# Varying a minibinder against a glyoxalase-like protein

The target was a glyoxalase-like domain-containing protein.

Target sequence: MTAREVQVTFDCGDPAALAAFWAEVLGYRLDPPPPGFATWEAALEAWGVPPERRNDRSAVSDPDSRGPRLFFQKVPEGKGAKNRVHLDVRAAPDLAGEERMTALEREATRLVGLGATRLERVEPGGLQAGHVVMQDPEGNEFCLD

Starting binder sequence: MAEYERRFMRGLRVLDELIEEQEIPEHRKILRNLKKSIEGLLEKARRSGSPDVDLLFRQFLEVLNALRYHFQIPISDKEVRKVERALR

Backbone model:
């Protein structure tokens, strides 16, 4: 058996806005519109999707096709509890020690400006390298590490 | 009719079958409009004196997959492969 691809799906209230945020976090791009259309809006209109349903879904992809696609779908339910799965974003892979923690905090500040929330800094110590705990604009927990 | 046109039309007939199998009327409507977009690809190729047939067939599948991935319309990988085989 060869390794299988995986997609990460977010249930959310605003797929377009959350997709744009995660594109900024990961350096991903919105999925391109299909052949014959300059934009997804043009495709959706041509296909007869009513305006109120045009933000039911969104997706972002790694332009280098290395990481998993992120898919976002609108659901009526709000988040009720802490997520039991979260993404770890490798925000400073070439840095170590305090220089690494400084880079993680700088990234946290940038993402707060884009609608994230910084929850806490977990210090390096023992077997733990340290990280910054965040929430995306819809309250989904993730870590900068 | 040229061979690539017969193959394309075979793919469209399989797509018609998939559309008629959709239980949700809104999904059928969206797919019928998508089919018009795919037919536009054939019309553009006919106007070319020397159409790139491999590109044409790839674009057929790209349009279908864009809808599949974006809307979660229940068209399986197996059903897409049936369209792909019809294009061969």
């Amino acid at each position: 058996m060869t390794a299988r691809e995986v997609q990460v799906t977010f249930d959310c209230g605003d797929p377009a806005a959350l997709a744009a945020f995660w594109a900024e976090v990961l350096g991903y791009r919105l999925d391109p519109p299909p052949p014959g259309f300059a934009t997804w809006e043009a495709a959706l209109e041509a296909w007869g999707v009513p305006p109120e349903r045009r933000n039911d879904r969104s997706a972002v992809s790694d332009p280098d096709s290395r990481g998993p696609r992120l898919f976002f779908q609108k659901v009526p339910e709000g988040k009720g509890a802490k997520n039991r799965v979260h993404l770890d974003v490798r925000a400073a892979p070439d840095l170590a020690g305090e220089e690494r923690m400084t880079a993680l905090e700088r990234e946290a500040t940038r993402l707060v400006g884009l609608g994230a929330t910084r929850l806490e800094r977990v210090e390096p110590g023992g077997l733990q390298a340290g990280h910054v705990v965040m929430q995306d604009p819809e309250g989904n927990e993730f870590c900068l590490d | 009719m040229a061979e690539y046109e017969r193959r394309f039309m075979r793919g469209l007939r399989v797509l018609d079958e998939l559309i008629e199998e959709q239980e949700i009327p809104e999904h059928r409507k969206i797919l019928r409009n998508l089919k018009k977009s795919i037919e536009g690809l054939l019309e553009k190729a006919r106007r070319s004196g020397s159409p790139d047939v491999d590109l044409l067939f790839r674009q057929f599948l790209e349009v279908l997959n864009a809808l599949r991935y974006h809307f979660q319309i229940p068209i399986s990988d197996k059903e897409v492969r049936k369209v792909e085989r019809a294009l061969r």

All structures, and every verdict on whether a change strengthened, weakened or maintained binding, were computed rather than measured.

## 1. L34W + S37Y

On the binder's second helix, L34 rested against target W47, while S37 hydrogen-bonded to that tryptophan and touched target F37. Together, the changes were predicted to destabilize the complex. No reliable binding pose emerged, possibly because two aromatic rings were too bulky for the space beside target W47. The starting sequence remained the working design.

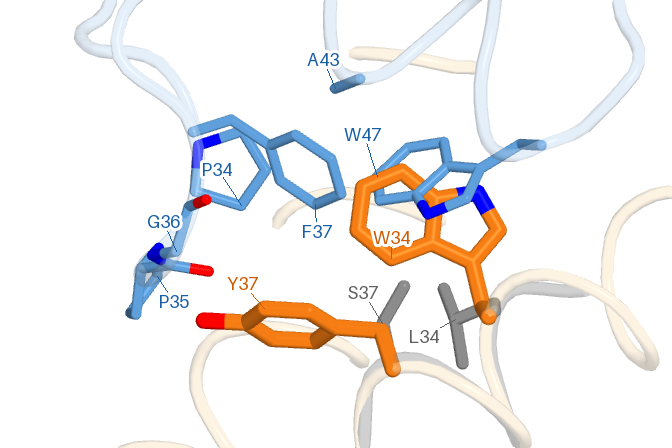
L34W + S37Y overlaid on the earlier pose, with old side chains in gray, new ones in orange and target residues, including F37 and W47, in blue. Dashes in these pictures mark polar contacts in a single prediction; the text counts only contacts that most of the models share.

## 2. I30F + N33I

Also on helix 2, binder I30 touched target V49, and N33 lay against target W47, hydrogen-bonding to its backbone. This mutant was predicted to destabilize the complex severely and could not be placed with confidence. Isoleucine's side chain cannot form that hydrogen bond, although the larger ring at position 30 may also have contributed.

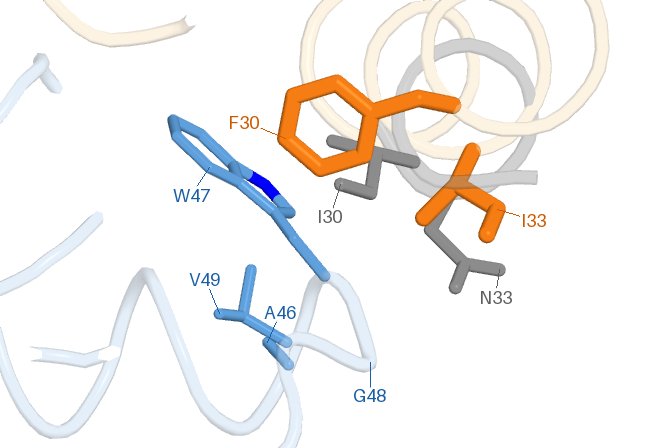
I30F + N33I beside target A46, W47, G48 and V49.

## 3. E26D + N33I

Binder E26, on helix 2, formed a salt bridge with target R53, while N33 held the backbone of target W47. Strong destabilization was again predicted, with no dependable pose. Aspartate keeps the charge but shortens its reach. Since this mutant shared N33I with the previous one, the missing amide was a plausible common cause.

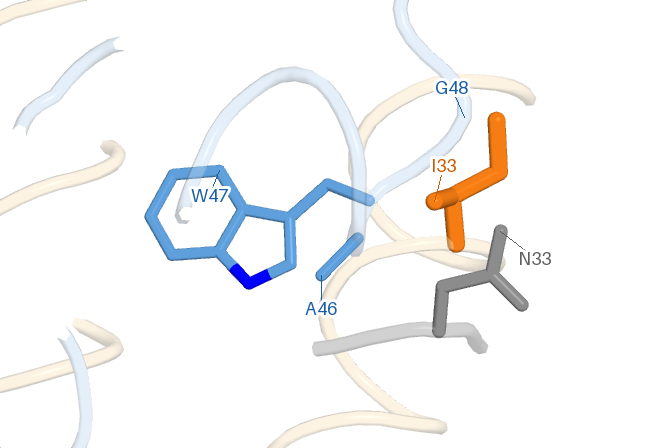
N33I near target A46, W47 and G48.

## 4. L67K + Q72M

Binder L67, on helix 3, contacted target W47, and loop residue Q72 touched target F71. The predicted stability of the complex was essentially unchanged, and neither change was kept. K67 only grazed target R69, M72 met target V49, and the binder's own F71 lost contact with target W47. The leucine thus seemed dispensable, unless methionine compensated for its loss.

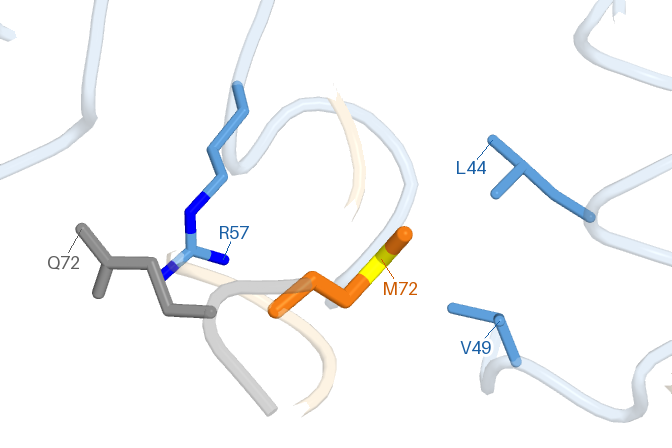
Q72M near target L44, V49 and R57, with the old binder overlaid on the new pose.

## 5. Q59P + H70D

Along helix 3, binder Q59 touched target P35 and H70 leaned on target W40. The pair was predicted to destabilize the complex greatly, leaving the pose uncertain. Proline can disrupt a helix, and aspartate offers a tryptophan far less packing surface than histidine does, so either could have been responsible.

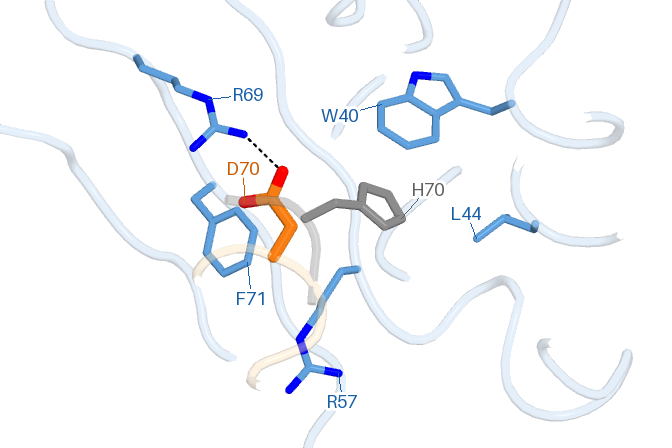
H70D among target W40, L44, R57, R69 and F71.

## 6. A66I + Q72M

Binder A66, on helix 3, sat against target P34 and W40, and Q72 met target F71. Modelled stability stayed about level, so the working design stood. I66 kept both contacts and also reached target W47, but binder L67 lost its contact there, and M72 found no consistent partner. Gains and losses may have cancelled.

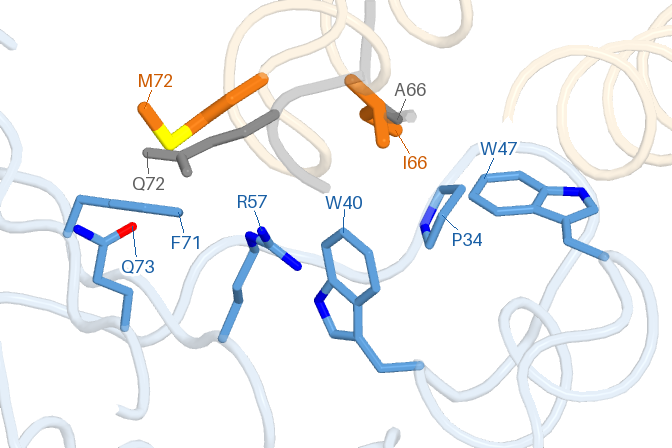
A66I + Q72M with target P34, W40, W47 and F71.

## 7. N33W + H70D

These changes replaced the binder amide that bonded to target W47 and the binder ring that lay against target W40. A large destabilization of the complex was predicted, and no trustworthy pose was found. Disturbing contacts with both target tryptophans may have loosened helices 2 and 3 from the target at once.

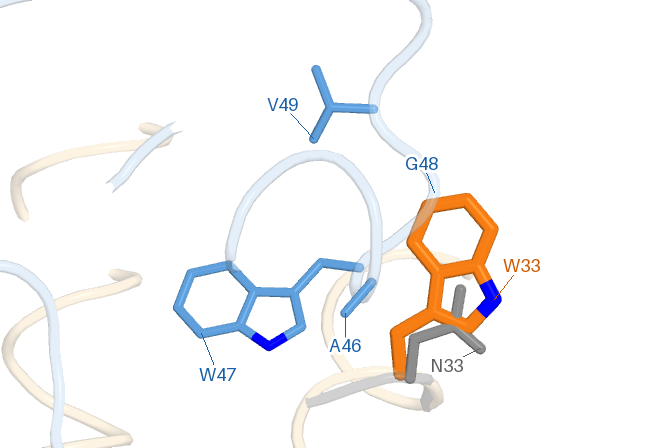
N33W overlaid on the earlier pose, beside target A46, W47, G48 and V49.

## 8. I30F + E62F

Binder I30 contacted target V49, and E62, on helix 3, lay alongside target P35. Phenylalanine at both sites was predicted to destabilize the complex sharply. The pose was unresolved, but rigid rings may have fitted poorly where a smaller branched chain and a flexible, charged one had been.

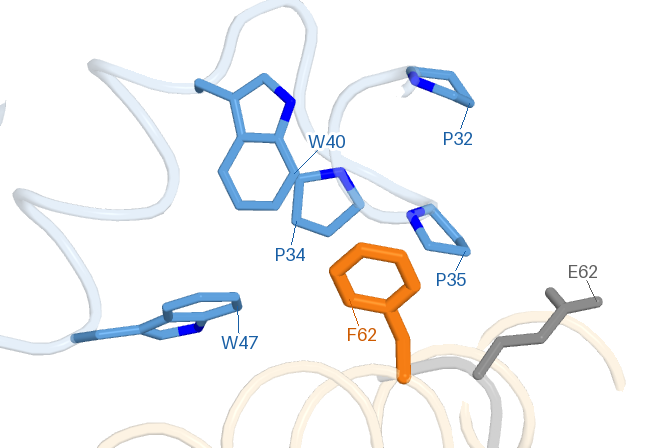
E62F near target P34, P35, W40 and W47.

## 9. A66L + F71Y

Binder A66 touched target P34 and W40. Binder F71, at the end of helix 3, nestled against target L44, W47 and V49, with a backbone hydrogen bond to target R57. The mutant was predicted to destabilize the complex and had no convincing pose. Because position 66 had tolerated isoleucine, a tyrosine hydroxyl among hydrophobic neighbors was a reasonable suspect, though leucine's different shape could also have mattered.

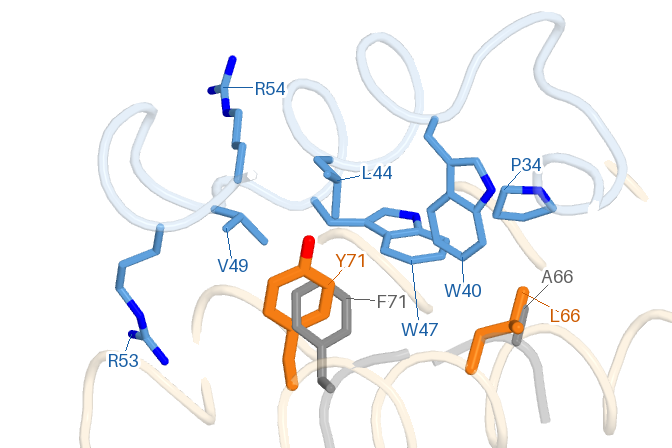
A66L + F71Y with target P34, W40, L44, W47 and V49.

## 10. I30L + E62W

Binder I30 and E62 had target V49 and P35 as their respective partners. The prediction was a destabilized complex whose contacts could not be assigned. As in mutant 8, an aromatic ring may have been awkward beside the target's prolines, but both mutants also altered position 30.

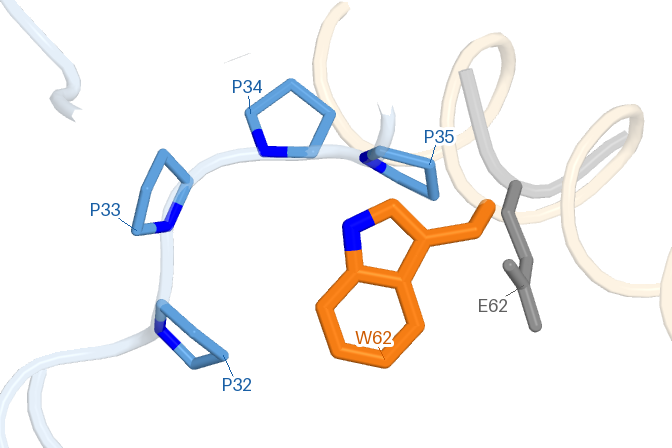
E62W beside target P32, P33, P34 and P35.

## 11. S37F + F71E

Binder S37 hydrogen-bonded to target W47, and binder F71 covered the target's L44, W47 and V49 patch. Replacing them was predicted to destabilize the complex, and no clear pose resulted. Likely costs included exchanging a small hydrogen-bonding group for a bulky ring and bringing a charge onto a nonpolar surface.

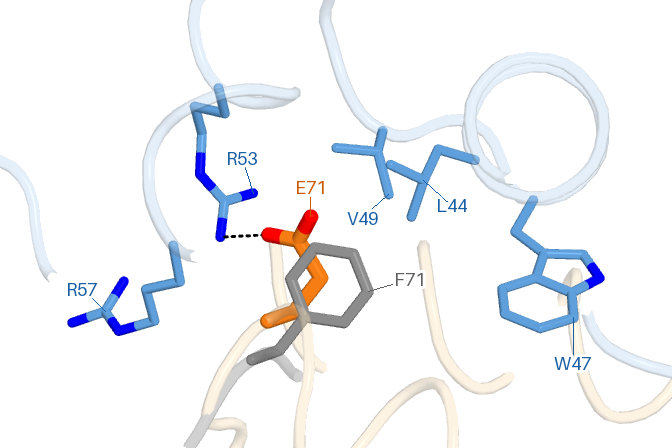
F71E among target L44, W47, V49, R53 and R57.

## 12. N33T + F71D

Binder N33 and F71 both touched target W47, from different helices. This combination, too, was predicted to destabilize the complex, with an uncertain pose. Threonine is polar but may have been too short to reach the target backbone, while aspartate probably could not replace phenylalanine's hydrophobic packing.

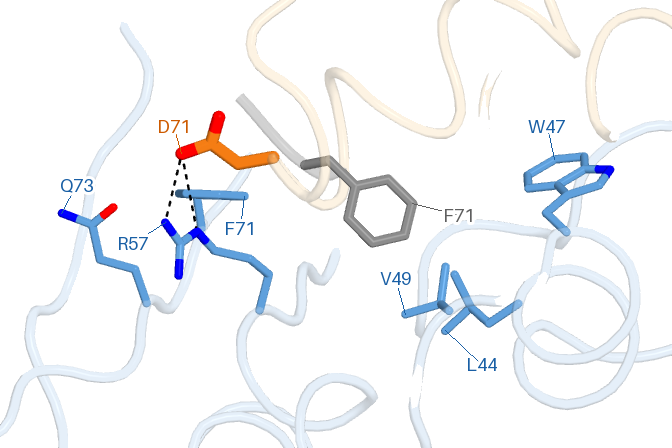
Binder F71D near target L44, W47, V49 and R57.

## 13. L34A + N65Y

Binder L34 lay against target W47, whereas N65, on helix 3, had no persistent target contact. These changes were predicted to stabilize the complex greatly, and both entered the working design. A34 still touched target W47, and Y65 gained no steady partner. A smaller residue may have let the tryptophan settle more comfortably, consistent with the setback in mutant 1, which carried L34W. The contacts alone did not explain the gain, however, and an indirect effect of Y65 remained possible.

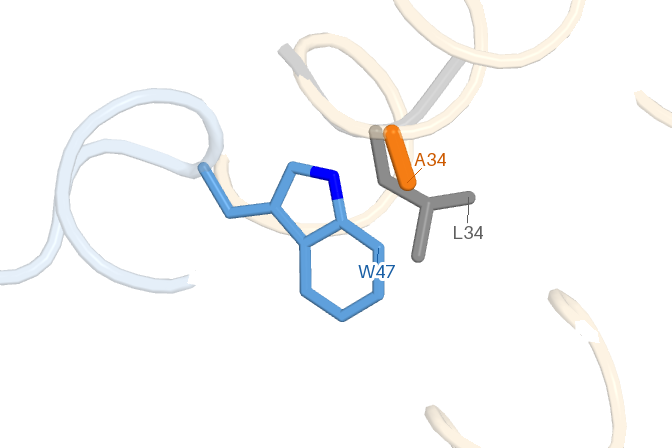
L34A beside target W47.

## 14. N33V + H70L

In the new working design, binder N33 still bonded to the backbone of target W47. Binder H70 touched target W40 and R57 and made a backbone hydrogen bond to the latter. The mutant was predicted to destabilize the complex heavily, yielded no credible pose and was set aside. Hydrophobic side chains apparently could not stand in for the amide, the imidazole ring, or both.

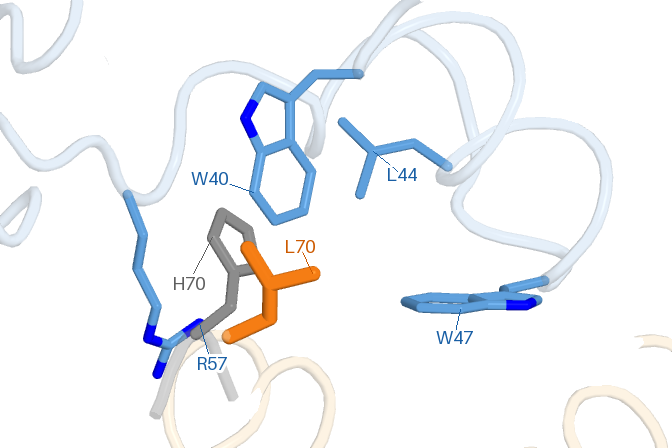
H70L among target W40, L44, W47 and R57.

## 15. E62I + V63W

Binder E62 and V63, neighbors on helix 3, both touched target P35, and V63 also met target W47. Substantial destabilization of the complex was predicted, so neither change was adopted. No pose was reliable. Tryptophan may have overfilled the space that valine occupied, and losing the glutamate could have added to the cost.

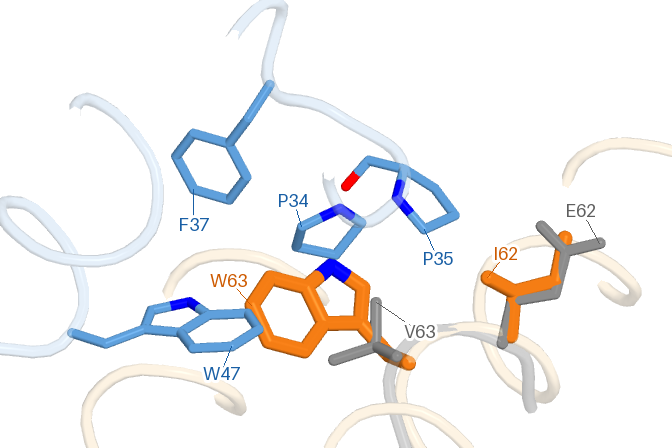
E62I + V63W overlaid on the earlier pose, with target P34, P35, F37 and W47.

## 16. E21K + L67A

Binder E21, on helix 1, made no lasting target contact, while L67 touched target W47. The pair was predicted to stabilize the complex and was carried into the working design. A67 kept the tryptophan contact, K21 had no regular partner, and binder H70 lost its backbone hydrogen bond to target R57. Trimming another leucine may have eased crowding around target W47, although the charge reversal at position 21 could have contributed.

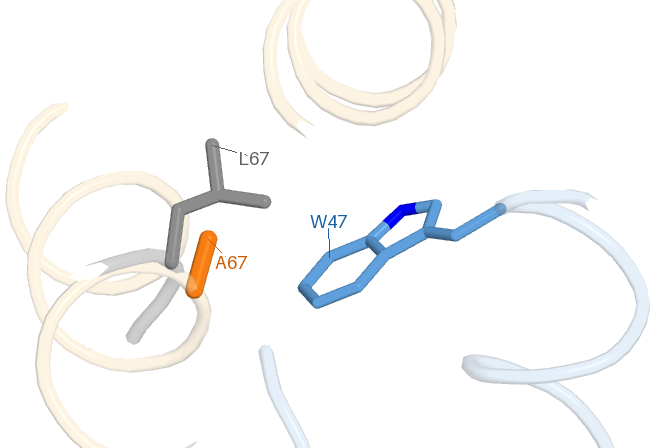
L67A beside target W47.

## The resulting design and what the target favored

The best design was mutant 16, which carried E21K + L34A + N65Y + L67A and was predicted to form a far more stable complex than the starting binder.

Final binder sequence: MAEYERRFMRGLRVLDELIEKQEIPEHRKILRNAKKSIEGLLEKARRSGSPDVDLLFRQFLEVLYAARYHFQIPISDKEVRKVERALR

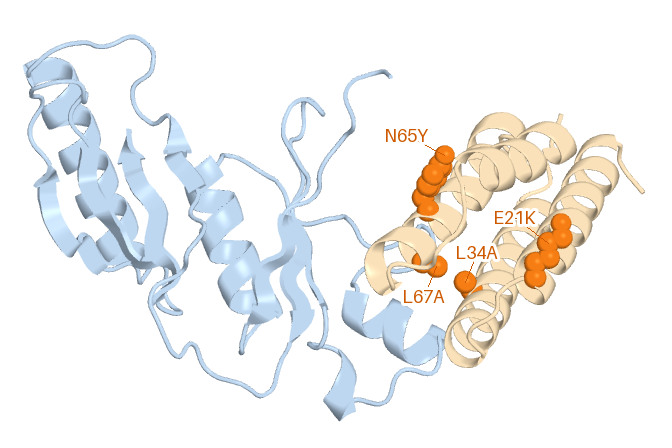
The whole final complex, with the target in pale blue, the binder in pale orange and side chains that differ from the start as orange spheres.

The modelled interface centered on target W47, surrounded by binder N33, A34, S37, V63, A67 and F71. Binder Q59, E62, V63 and A66 lined target P34 and P35. Farther along, binder H70 met target W40 and R57, binder Y69 made a backbone hydrogen bond to target R69, and binder Q72 touched target F71.

Because changes came in pairs, preferences at single binder positions were inferences. The predictions favored small side chains at 34 and 67, hydrogen-bonding asparagine and serine at 33 and 37, histidine at 70, and phenylalanine at 71 against the target's hydrophobic patch. They disfavored mutants with aromatic bulk at 30, 34, 37, 62 or 63, proline at 59, acidic residues at 70 or 71, or any tested replacement of N33. Overall, they favored a binder that left room for target W47 while preserving the hydrogen bonds to it.